Side-chain preferences of a nanobody modelled against a Paenibacillus DUF2533 protein

A phenylalanine near the C-terminus of the target, a DUF2533 family protein from Paenibacillus, is the most distinctive residue of the site examined here. Its ring projects from a helix, and the nanobody's CDR3 loop gathers around it. All structures and binding effects described below come from calculation rather than experiment.

Target sequence: MNVHEAITKHTQKQHAHLERFMELENERELAIEQAVALCAAGLPFNVEPINAATARINSHAQKGISPTRVFVTEEMLREFAKSKR

Starting nanobody: QVQLVESGGGLVQAGGSLRLSCAASGNIFRIVFAGWYRQTPGSQRELVATINYENENTAGNTNYVDSVKGRFTISGDNAKNTVYLQMSSLKPEDTAVYYCNLLLTDRLGIRSRFYWGQGTQVTVSS

Folding the sequences together gives this model.
């Protein structure tokens, strides 16, 4: 692998890393949406799907240039759902 | 609801400088991640620079692709929900439409969403 190919391949890996991060972040956001809807309706909800997605994001962040995300507690979700944000 | 306003593009001579801005408007929020990308006609959008904020009160961790390292600087102003790309020593090959991408979160850091700007043209003449 020559120097030009190595530089091009490195840039492509960083781009792919961020695309994967965006996919994982979307999965986390969908899980949050679902939990918020249940909480706002006064129904049982579960933060575990949110935190499973968060763990995948944080594992991915160890490999590159993407950020980590915070784990979500039931109390945090209730506070957010009450604020309607 | 949230809009990104990109500015600072234009025509510049080779060796010149430009400062791109990407400001988020709307409700109160915080930047978790920002990226600048660029695209020429017929090509895929390519990464230029990123800044990520690991928790609050950080200056942000920056990253640059090799072709711009040492010439471009990404920075942010969380008080204004704005990200900048300072471009120096511009070359004709830097000619492209530049897009910002922001991951914005609520005050609690729970909900978040990616937003893309509409793009700003940078043209570097010889």
């Amino acid at each position: 692998m020559n120097v030009h190919e190595a530089i091009t391949k490195h840039t492509q890996k960083q781009h792919a890393h961020l695309e994967r991060f965006m996919e994982l972040e979307n999965e986390r956001e969908l899980a949050i949406e679902q939990a918020v809807a249940l909480c706002a309706a006064g129904l049982p909800f579960n933060v575990e799907p949110i935190n499973a997605a968060t763990a995948r994001i944080n594992s991915h962040a160890q490999k590159g240039i993407s950020p980590t995300r915070v784990f979500v507690t039931e109390e945090m979700l209730r506070e957010f759902a009450k604020s309607k944000r | 609801q949230v809009q990104l306003v990109e500015s600072g593009g234009g025509l510049v001579q080779a060796g010149g400088s430009l400062r791109l801005s990407c400001a988020a408007s709307g409700n109160i929020f915080r930047i978790v991640f920002a990226g600048w990308y660029r695209q020429t006609p017929g090509s895929q959008r390519e990464l230029v620079a990123t800044i990520n904020y690991e928790n609050e009160n950080t200056a942000g961790n920056t990253n640059y692709v090799d072709s711009v390292k040492g010439r471009f600087t990404i920075s942010g102003d969380n008080a204004k929900n704005t990200v900048y790309l300072q471009m120096s020593s511009l070359k004709p090959e830097d000619t492209a439409v530049y897009y910002c991408n922001l991951l914005l979160t609520d005050r609690l850091g729970i909900r978040s969403r990616f937003y893309w700007g509409q793009g700003t043209q940078v043209t570097v003449s010889s």

Numbering runs sequentially along each chain, without an antibody scheme. Initially, CDR3 meets the target's Phe80 and a helix bearing Phe21, Glu25 and Glu29, while CDR1 and CDR2 face the target loop from Ile65 to Arg69. Each variant mutates the incumbent, the best nanobody so far, and is compared with it.

1. Our reading of Val32Gln with Thr50Val is a large loss in predicted affinity. In CDR1, Gln32 keeps valine's contact with target Pro67 and adds a hydrogen bond to Arg69, while Val50 in CDR2 leans on target Ile65. However, the nanobody shifts and its Asn52 leaves Pro67, so the local gains may cost the wider fit.

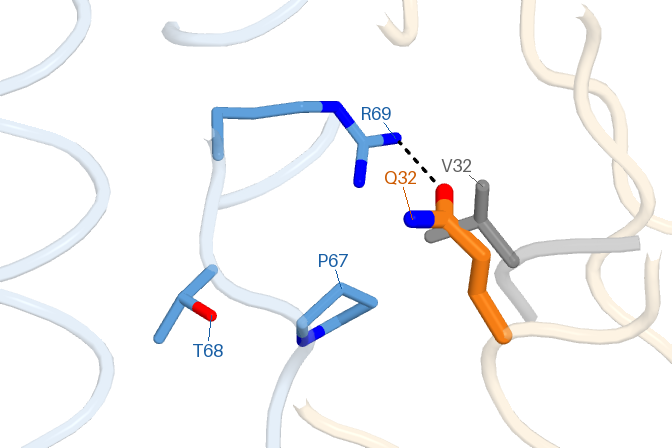
Val32Gln near Pro67, Thr68 and Arg69, with the old side chain gray, the new one orange and target residues blue. Here and below, any dashes link polar atoms that lie close in one sampled model; the text follows the consensus of the predictions, so the two can differ.

2. There is reason to expect that Leu103His with Arg111Trp, both in CDR3, makes binding much weaker. Leu103 lies against target Phe21 and Glu25, and Arg111 forms salt bridges with target Glu29 and Glu33. The variant cannot be placed reliably, though a polar ring at 103 or a bulky one at 111 could plausibly disturb the loop.

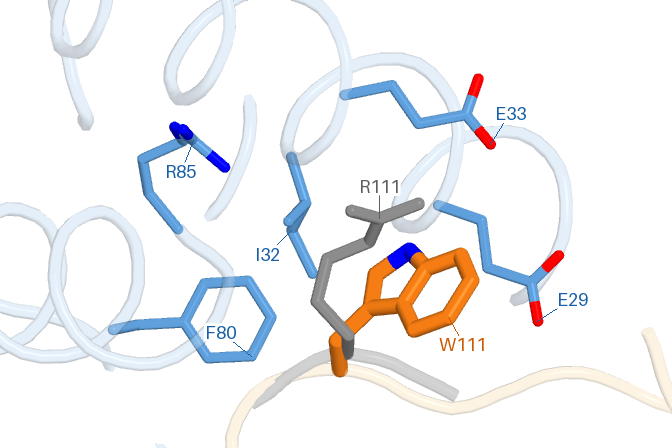
Arg111Trp beside target Glu29, Ile32, Glu33 and Phe80.

3. Predicted affinity after Asn27Arg and Phe33Val, both in CDR1, is greatly reduced. Asn27 only grazes target Arg85, whereas Phe33 covers target Leu18 and Pro67. No dependable complex emerges, leaving charge repulsion and lost hydrophobic reach as possible causes.

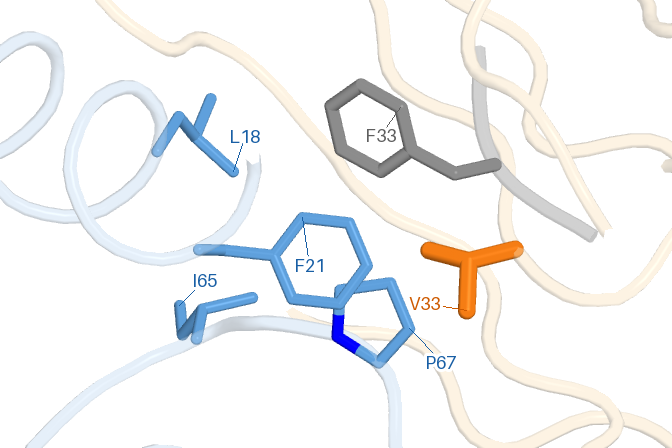
Phe33Val among target Leu18, Phe21, Ile65 and Pro67.

4. For Asn52Met with Ser112Arg, the prediction is a steep loss in affinity. Asn52 in CDR2 hydrogen-bonds to the backbone of target Ile65, and Ser112 in CDR3 to target Glu25 and Arg69. The new arrangement is uncertain, but methionine lacks asparagine's amide and arginine may crowd the serine's place.

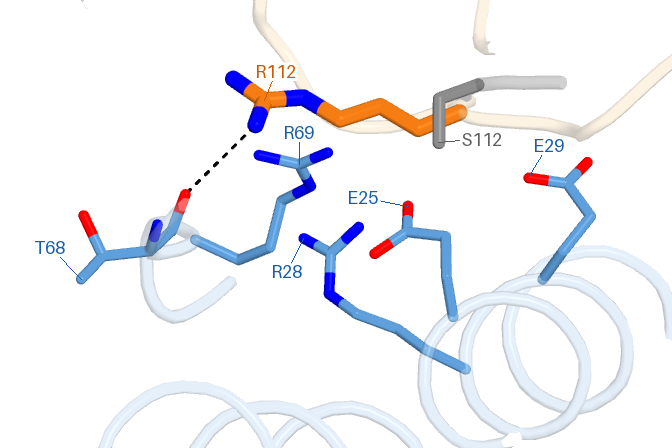
Ser112Arg near target Glu25, Arg28, Glu29 and Arg69.

5. Phe33Gly with Asn101Phe can be expected to weaken binding severely. Glycine removes the ring covering target Leu18 and Pro67, while phenylalanine adds bulk where CDR3 only brushes target Met22. Without a trustworthy model of the complex, neither explanation can be singled out.

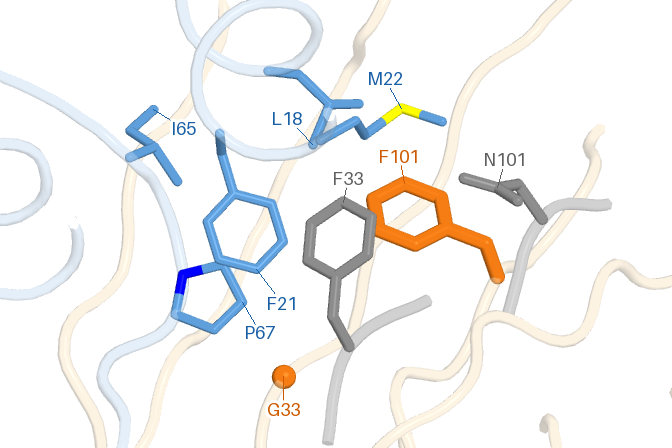
Phe33Gly and Asn101Phe with target Leu18, Phe21, Met22 and Pro67.

6. Computed affinity after Arg111Ser and Ser112Pro falls sharply. Serine gives up the salt bridges, and proline restricts a backbone that hydrogen-bonds to target Glu29. The binding geometry is unresolved, but proline's lack of an amide hydrogen may matter.

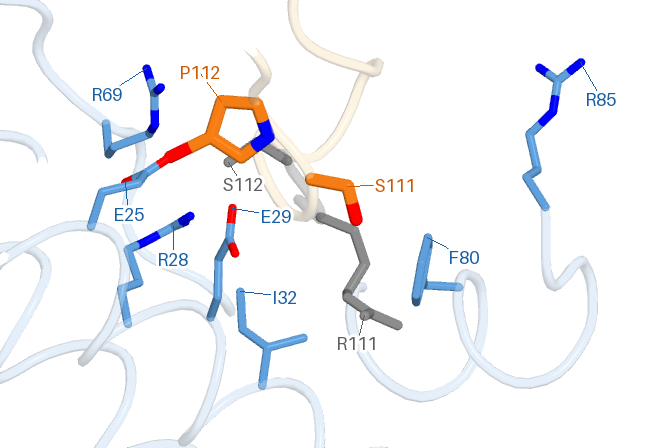
Arg111Ser and Ser112Pro near target Glu25, Glu29, Ile32 and Arg69.

7. Our reading of Leu103Ile with Ser112Arg is a probable large loss in affinity. Isoleucine branches closer to the backbone than the leucine resting on target Phe21, and arginine again replaces a small residue beside target Arg69. Either might distort CDR3, although no convincing placement is available to show it.

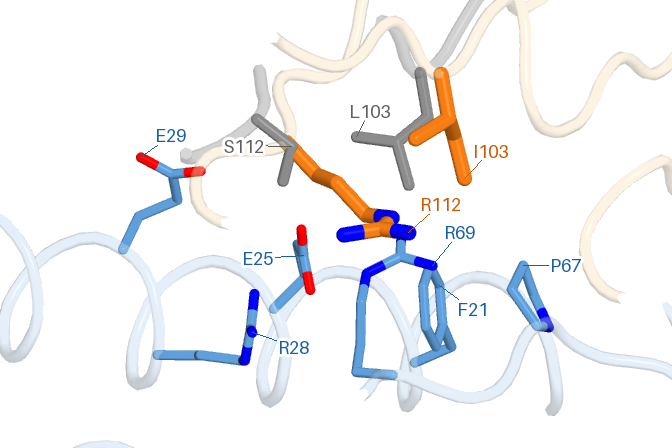
Ser112Arg and Leu103Ile beside target Phe21, Glu25, Glu29 and Arg69.

8. There is reason to expect much weaker binding from Asn52Lys with Ser112Arg. Long cations replace compact hydrogen-bonding residues, and the docking is again uncertain. Arg112 fares poorly with every partner mutation, suggesting limited room, although it is never tested alone.

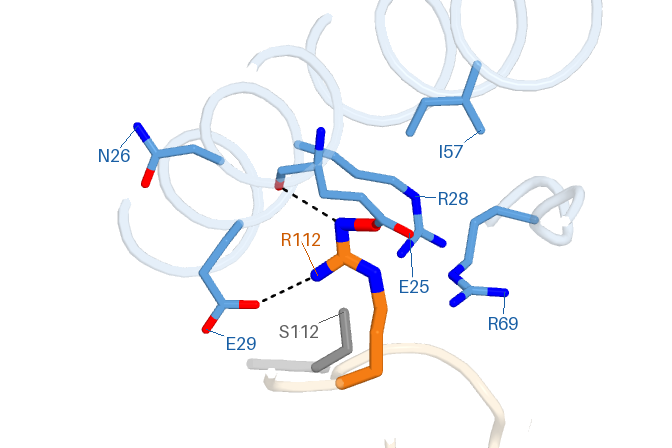
Ser112Arg with target Glu25, Arg28, Glu29 and Arg69.

9. Predicted affinity after Ile110Arg and Phe114Leu, both in CDR3, is far lower. Ile110 occupies a hydrophobic patch of target Ile32, Met76 and Phe80, and Phe114 lies across target Phe21, Met22 and Glu25. The variant has no reliable orientation; burying a charge and removing a ring are both plausible penalties.

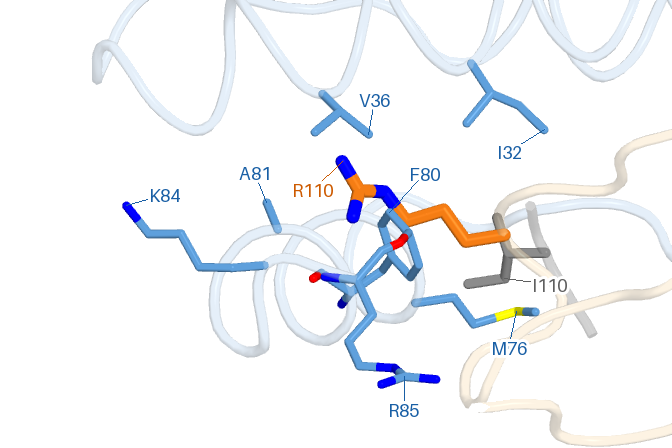
Ile110Arg, laid onto the earlier design's pose, near target Ile32, Met76 and Phe80.

10. For Phe33Leu with Glu54Gln, the prediction is a gain in affinity. Leu33 retains target Pro67 and reaches Phe21 in place of Leu18. In CDR2, Gln54 keeps glutamate's hydrogen bond to target Thr68 and adds one to its backbone, perhaps because an amide can donate as well as accept. The nanobody's Asn52 also bonds to the backbone of target Ser66. Both mutations enter the incumbent, their contributions unseparated.

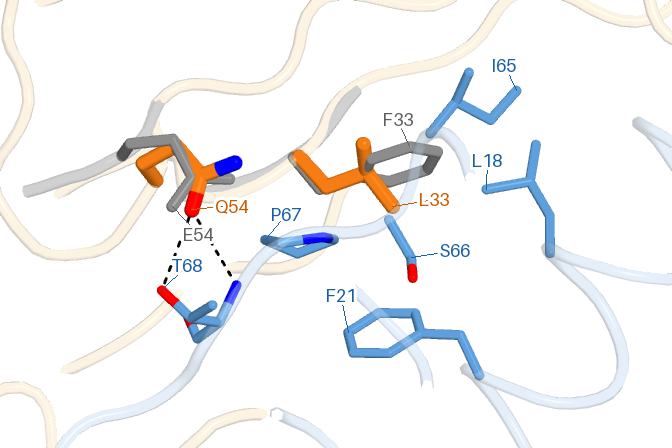
Phe33Leu and Glu54Gln with target Leu18, Phe21, Pro67 and Thr68.

11. Asn52Met with Ser112Asn is expected to make binding much weaker. Asn112 preserves serine's hydrogen bonds while pressing against target Glu25 and Arg69. Met52 exchanges hydrogen bonds to the target loop for nonpolar contact, and the framework loses contacts with target Gln14 and His15. Mere contact seems a poor substitute for the amide at 52.

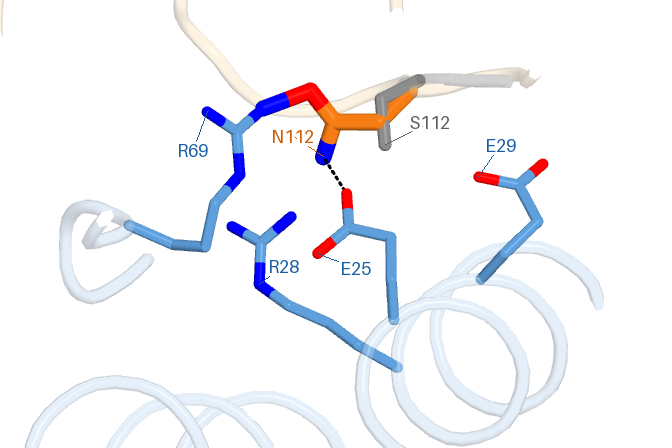
Ser112Asn among target Glu25, Arg28, Glu29 and Arg69.

12. Modelled affinity after Asp106Tyr and Arg111Lys is greatly reduced. In CDR3, Tyr106 scarcely reaches target Phe80, which aspartate contacts. Lys111 pairs with target Glu29 and Glu33 but loses arginine's contact with Ile32. The nanobody's Arg30 also approaches target Arg69, a repulsion that may contribute.

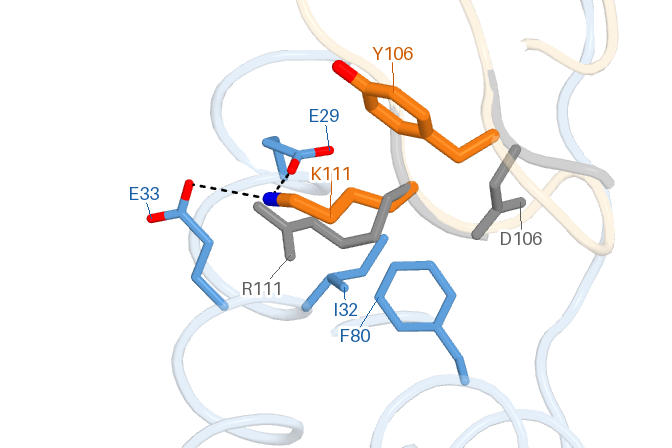
Arg111Lys and Asp106Tyr near target Glu29, Ile32, Glu33 and Phe80.

13. Our reading of Leu33Met with Asp106Trp is a probable loss in affinity. Met33 trades target Phe21 for Leu18, Trp106 holds no lasting target contact, and Asn52 loses its hydrogen bonds to the target loop. An aromatic residue at 106 again appears unable to exploit target Phe80.

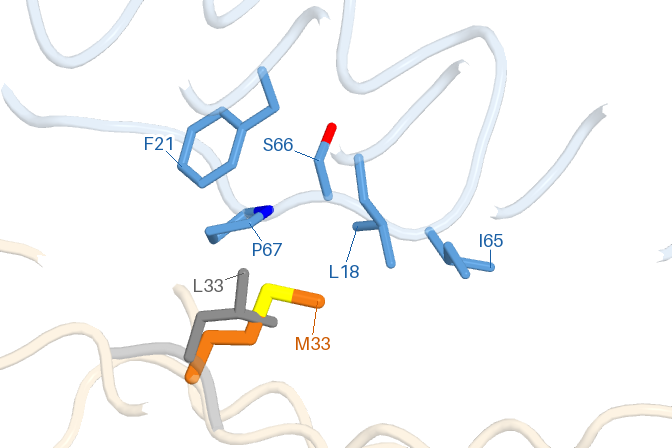
Leu33Met beside target Leu18, Phe21 and Pro67.

14. There is reason to expect that Gln54Ile with Asp106Ile weakens binding substantially. Ile106 still meets target Phe80, but Ile54 can bond to target Thr68 only through its own backbone. Leu33 leaves target Pro67 and the nanobody's Arg30 nears target Arg69, so a polar side chain at 54 may help position this region.

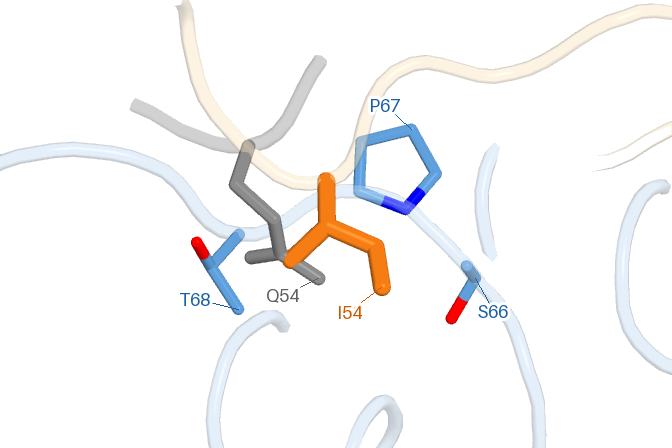
Gln54Ile alongside target Ser66, Pro67 and Thr68.

15. Predicted affinity after Arg111Gly and Ser112Ala is improved. Gly111 surrenders the salt bridge to target Glu29 and most of arginine's packing, while Ala112 keeps only the backbone bond to Glu29. The nanobody's Arg113 now pairs with target Glu33. The contacts alone hardly explain the gain, though smaller residues may let CDR3 settle more easily. Both mutations are carried forward.

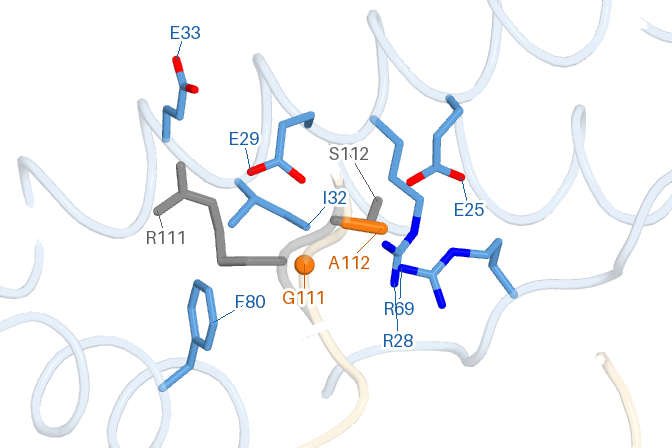
Arg111Gly and Ser112Ala with target Glu25, Glu29, Ile32 and Arg69.

16. For Gly109Arg with Arg113Phe, the prediction is a large loss in affinity. In CDR3, Arg109 only skims target Arg28 and Val70, and Phe113 exchanges the salt bridge with target Glu33 for contact with Glu29. The nanobody shifts and sheds framework contacts, possibly reflecting the lost charge pair or added bulk at 109.

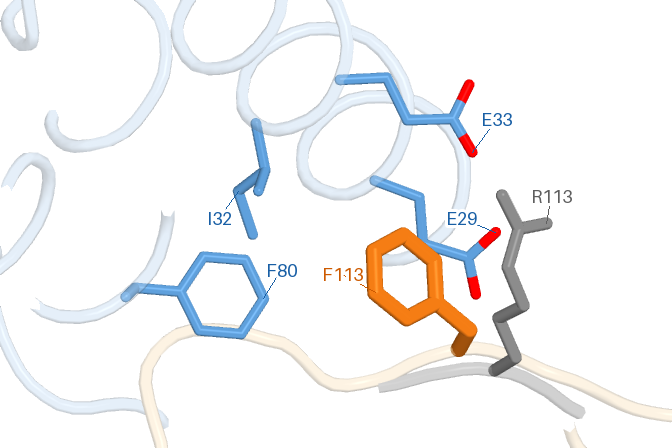
Arg113Phe near target Glu29, Ile32, Glu33 and Phe80.

17. Ile110Val with Gly111Arg can be expected to weaken binding. Val110 keeps target Met76 and Phe80 and gains Ile32, but loses a backbone bond to Arg69. Arg111 recovers salt bridges to target Glu29 and Glu33 while approaching Lys84. Those bridges apparently do not offset the accompanying costs.

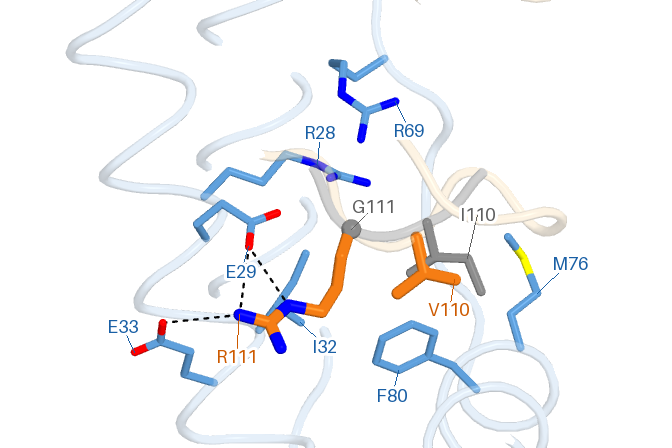
Ile110Val and Gly111Arg among target Glu29, Glu33, Arg69, Met76 and Phe80.

18. Computed affinity after Tyr53Leu and Leu103Met is improved. Position 53 in CDR2 makes no persistent target contact with either residue. Met103 retains target Phe21 and Glu25 and extends to Arg69, perhaps helped by its flexible, unbranched chain. Some contacts with target Pro67 lapse, while Thr50 gains target Leu18. The pair joins the incumbent, with neither mutation isolated.

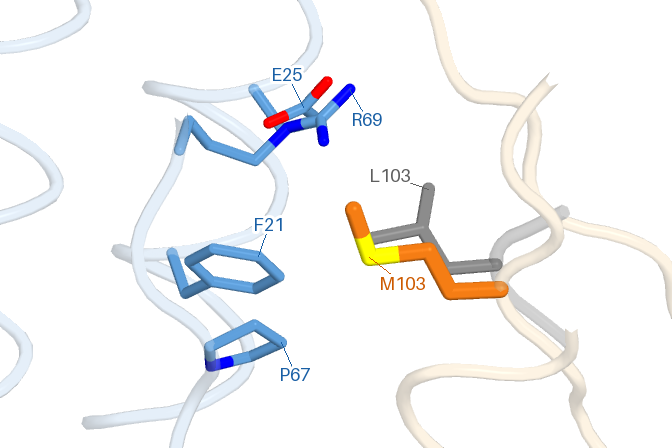
Leu103Met with target Phe21, Glu25, Pro67 and Arg69.

The best design overall carries Phe33Leu, Tyr53Leu, Glu54Gln, Leu103Met, Arg111Gly and Ser112Ala. Its interface is modelled confidently, and its predicted binding is far stronger than that of the starting nanobody.

Final nanobody: QVQLVESGGGLVQAGGSLRLSCAASGNIFRIVLAGWYRQTPGSQRELVATINLQNENTAGNTNYVDSVKGRFTISGDNAKNTVYLQMSSLKPEDTAVYYCNLMLTDRLGIGARFYWGQGTQVTVSS

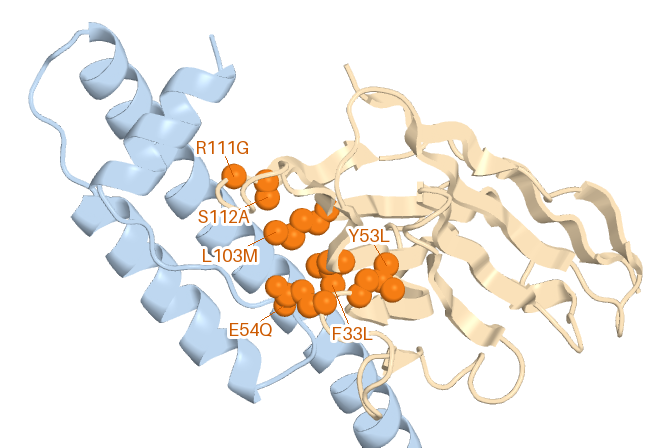
The final complex, with the target pale blue, the binder pale orange and side chains differing from the start as orange spheres.

The predictions favor a binder that covers the target's hydrophobic patches. Binder Leu108 and Ile110 flank target Phe80, while Leu33, Met103 and Phe114 surround target Phe21, and framework Leu47 rests on the target helix bearing Gln14 and Leu18. The target loop appears to prefer amides at binder positions 52 and 54, which bond to the backbone of Ser66 and Thr68. Small residues at 109, 111 and 112 accompany CDR3 backbone bonds to target Arg28, Glu29 and Arg69.

Because mutations are always paired, the cautions remain inferences. The predictions disfavor arginine at 109, 110 or 112, proline at 112, aromatic or branched hydrophobic replacements for Asp106, loss of the amide at 52, and very small residues at 33. Overall, they favor close hydrophobic fit and backbone hydrogen bonding over added bulk or charge.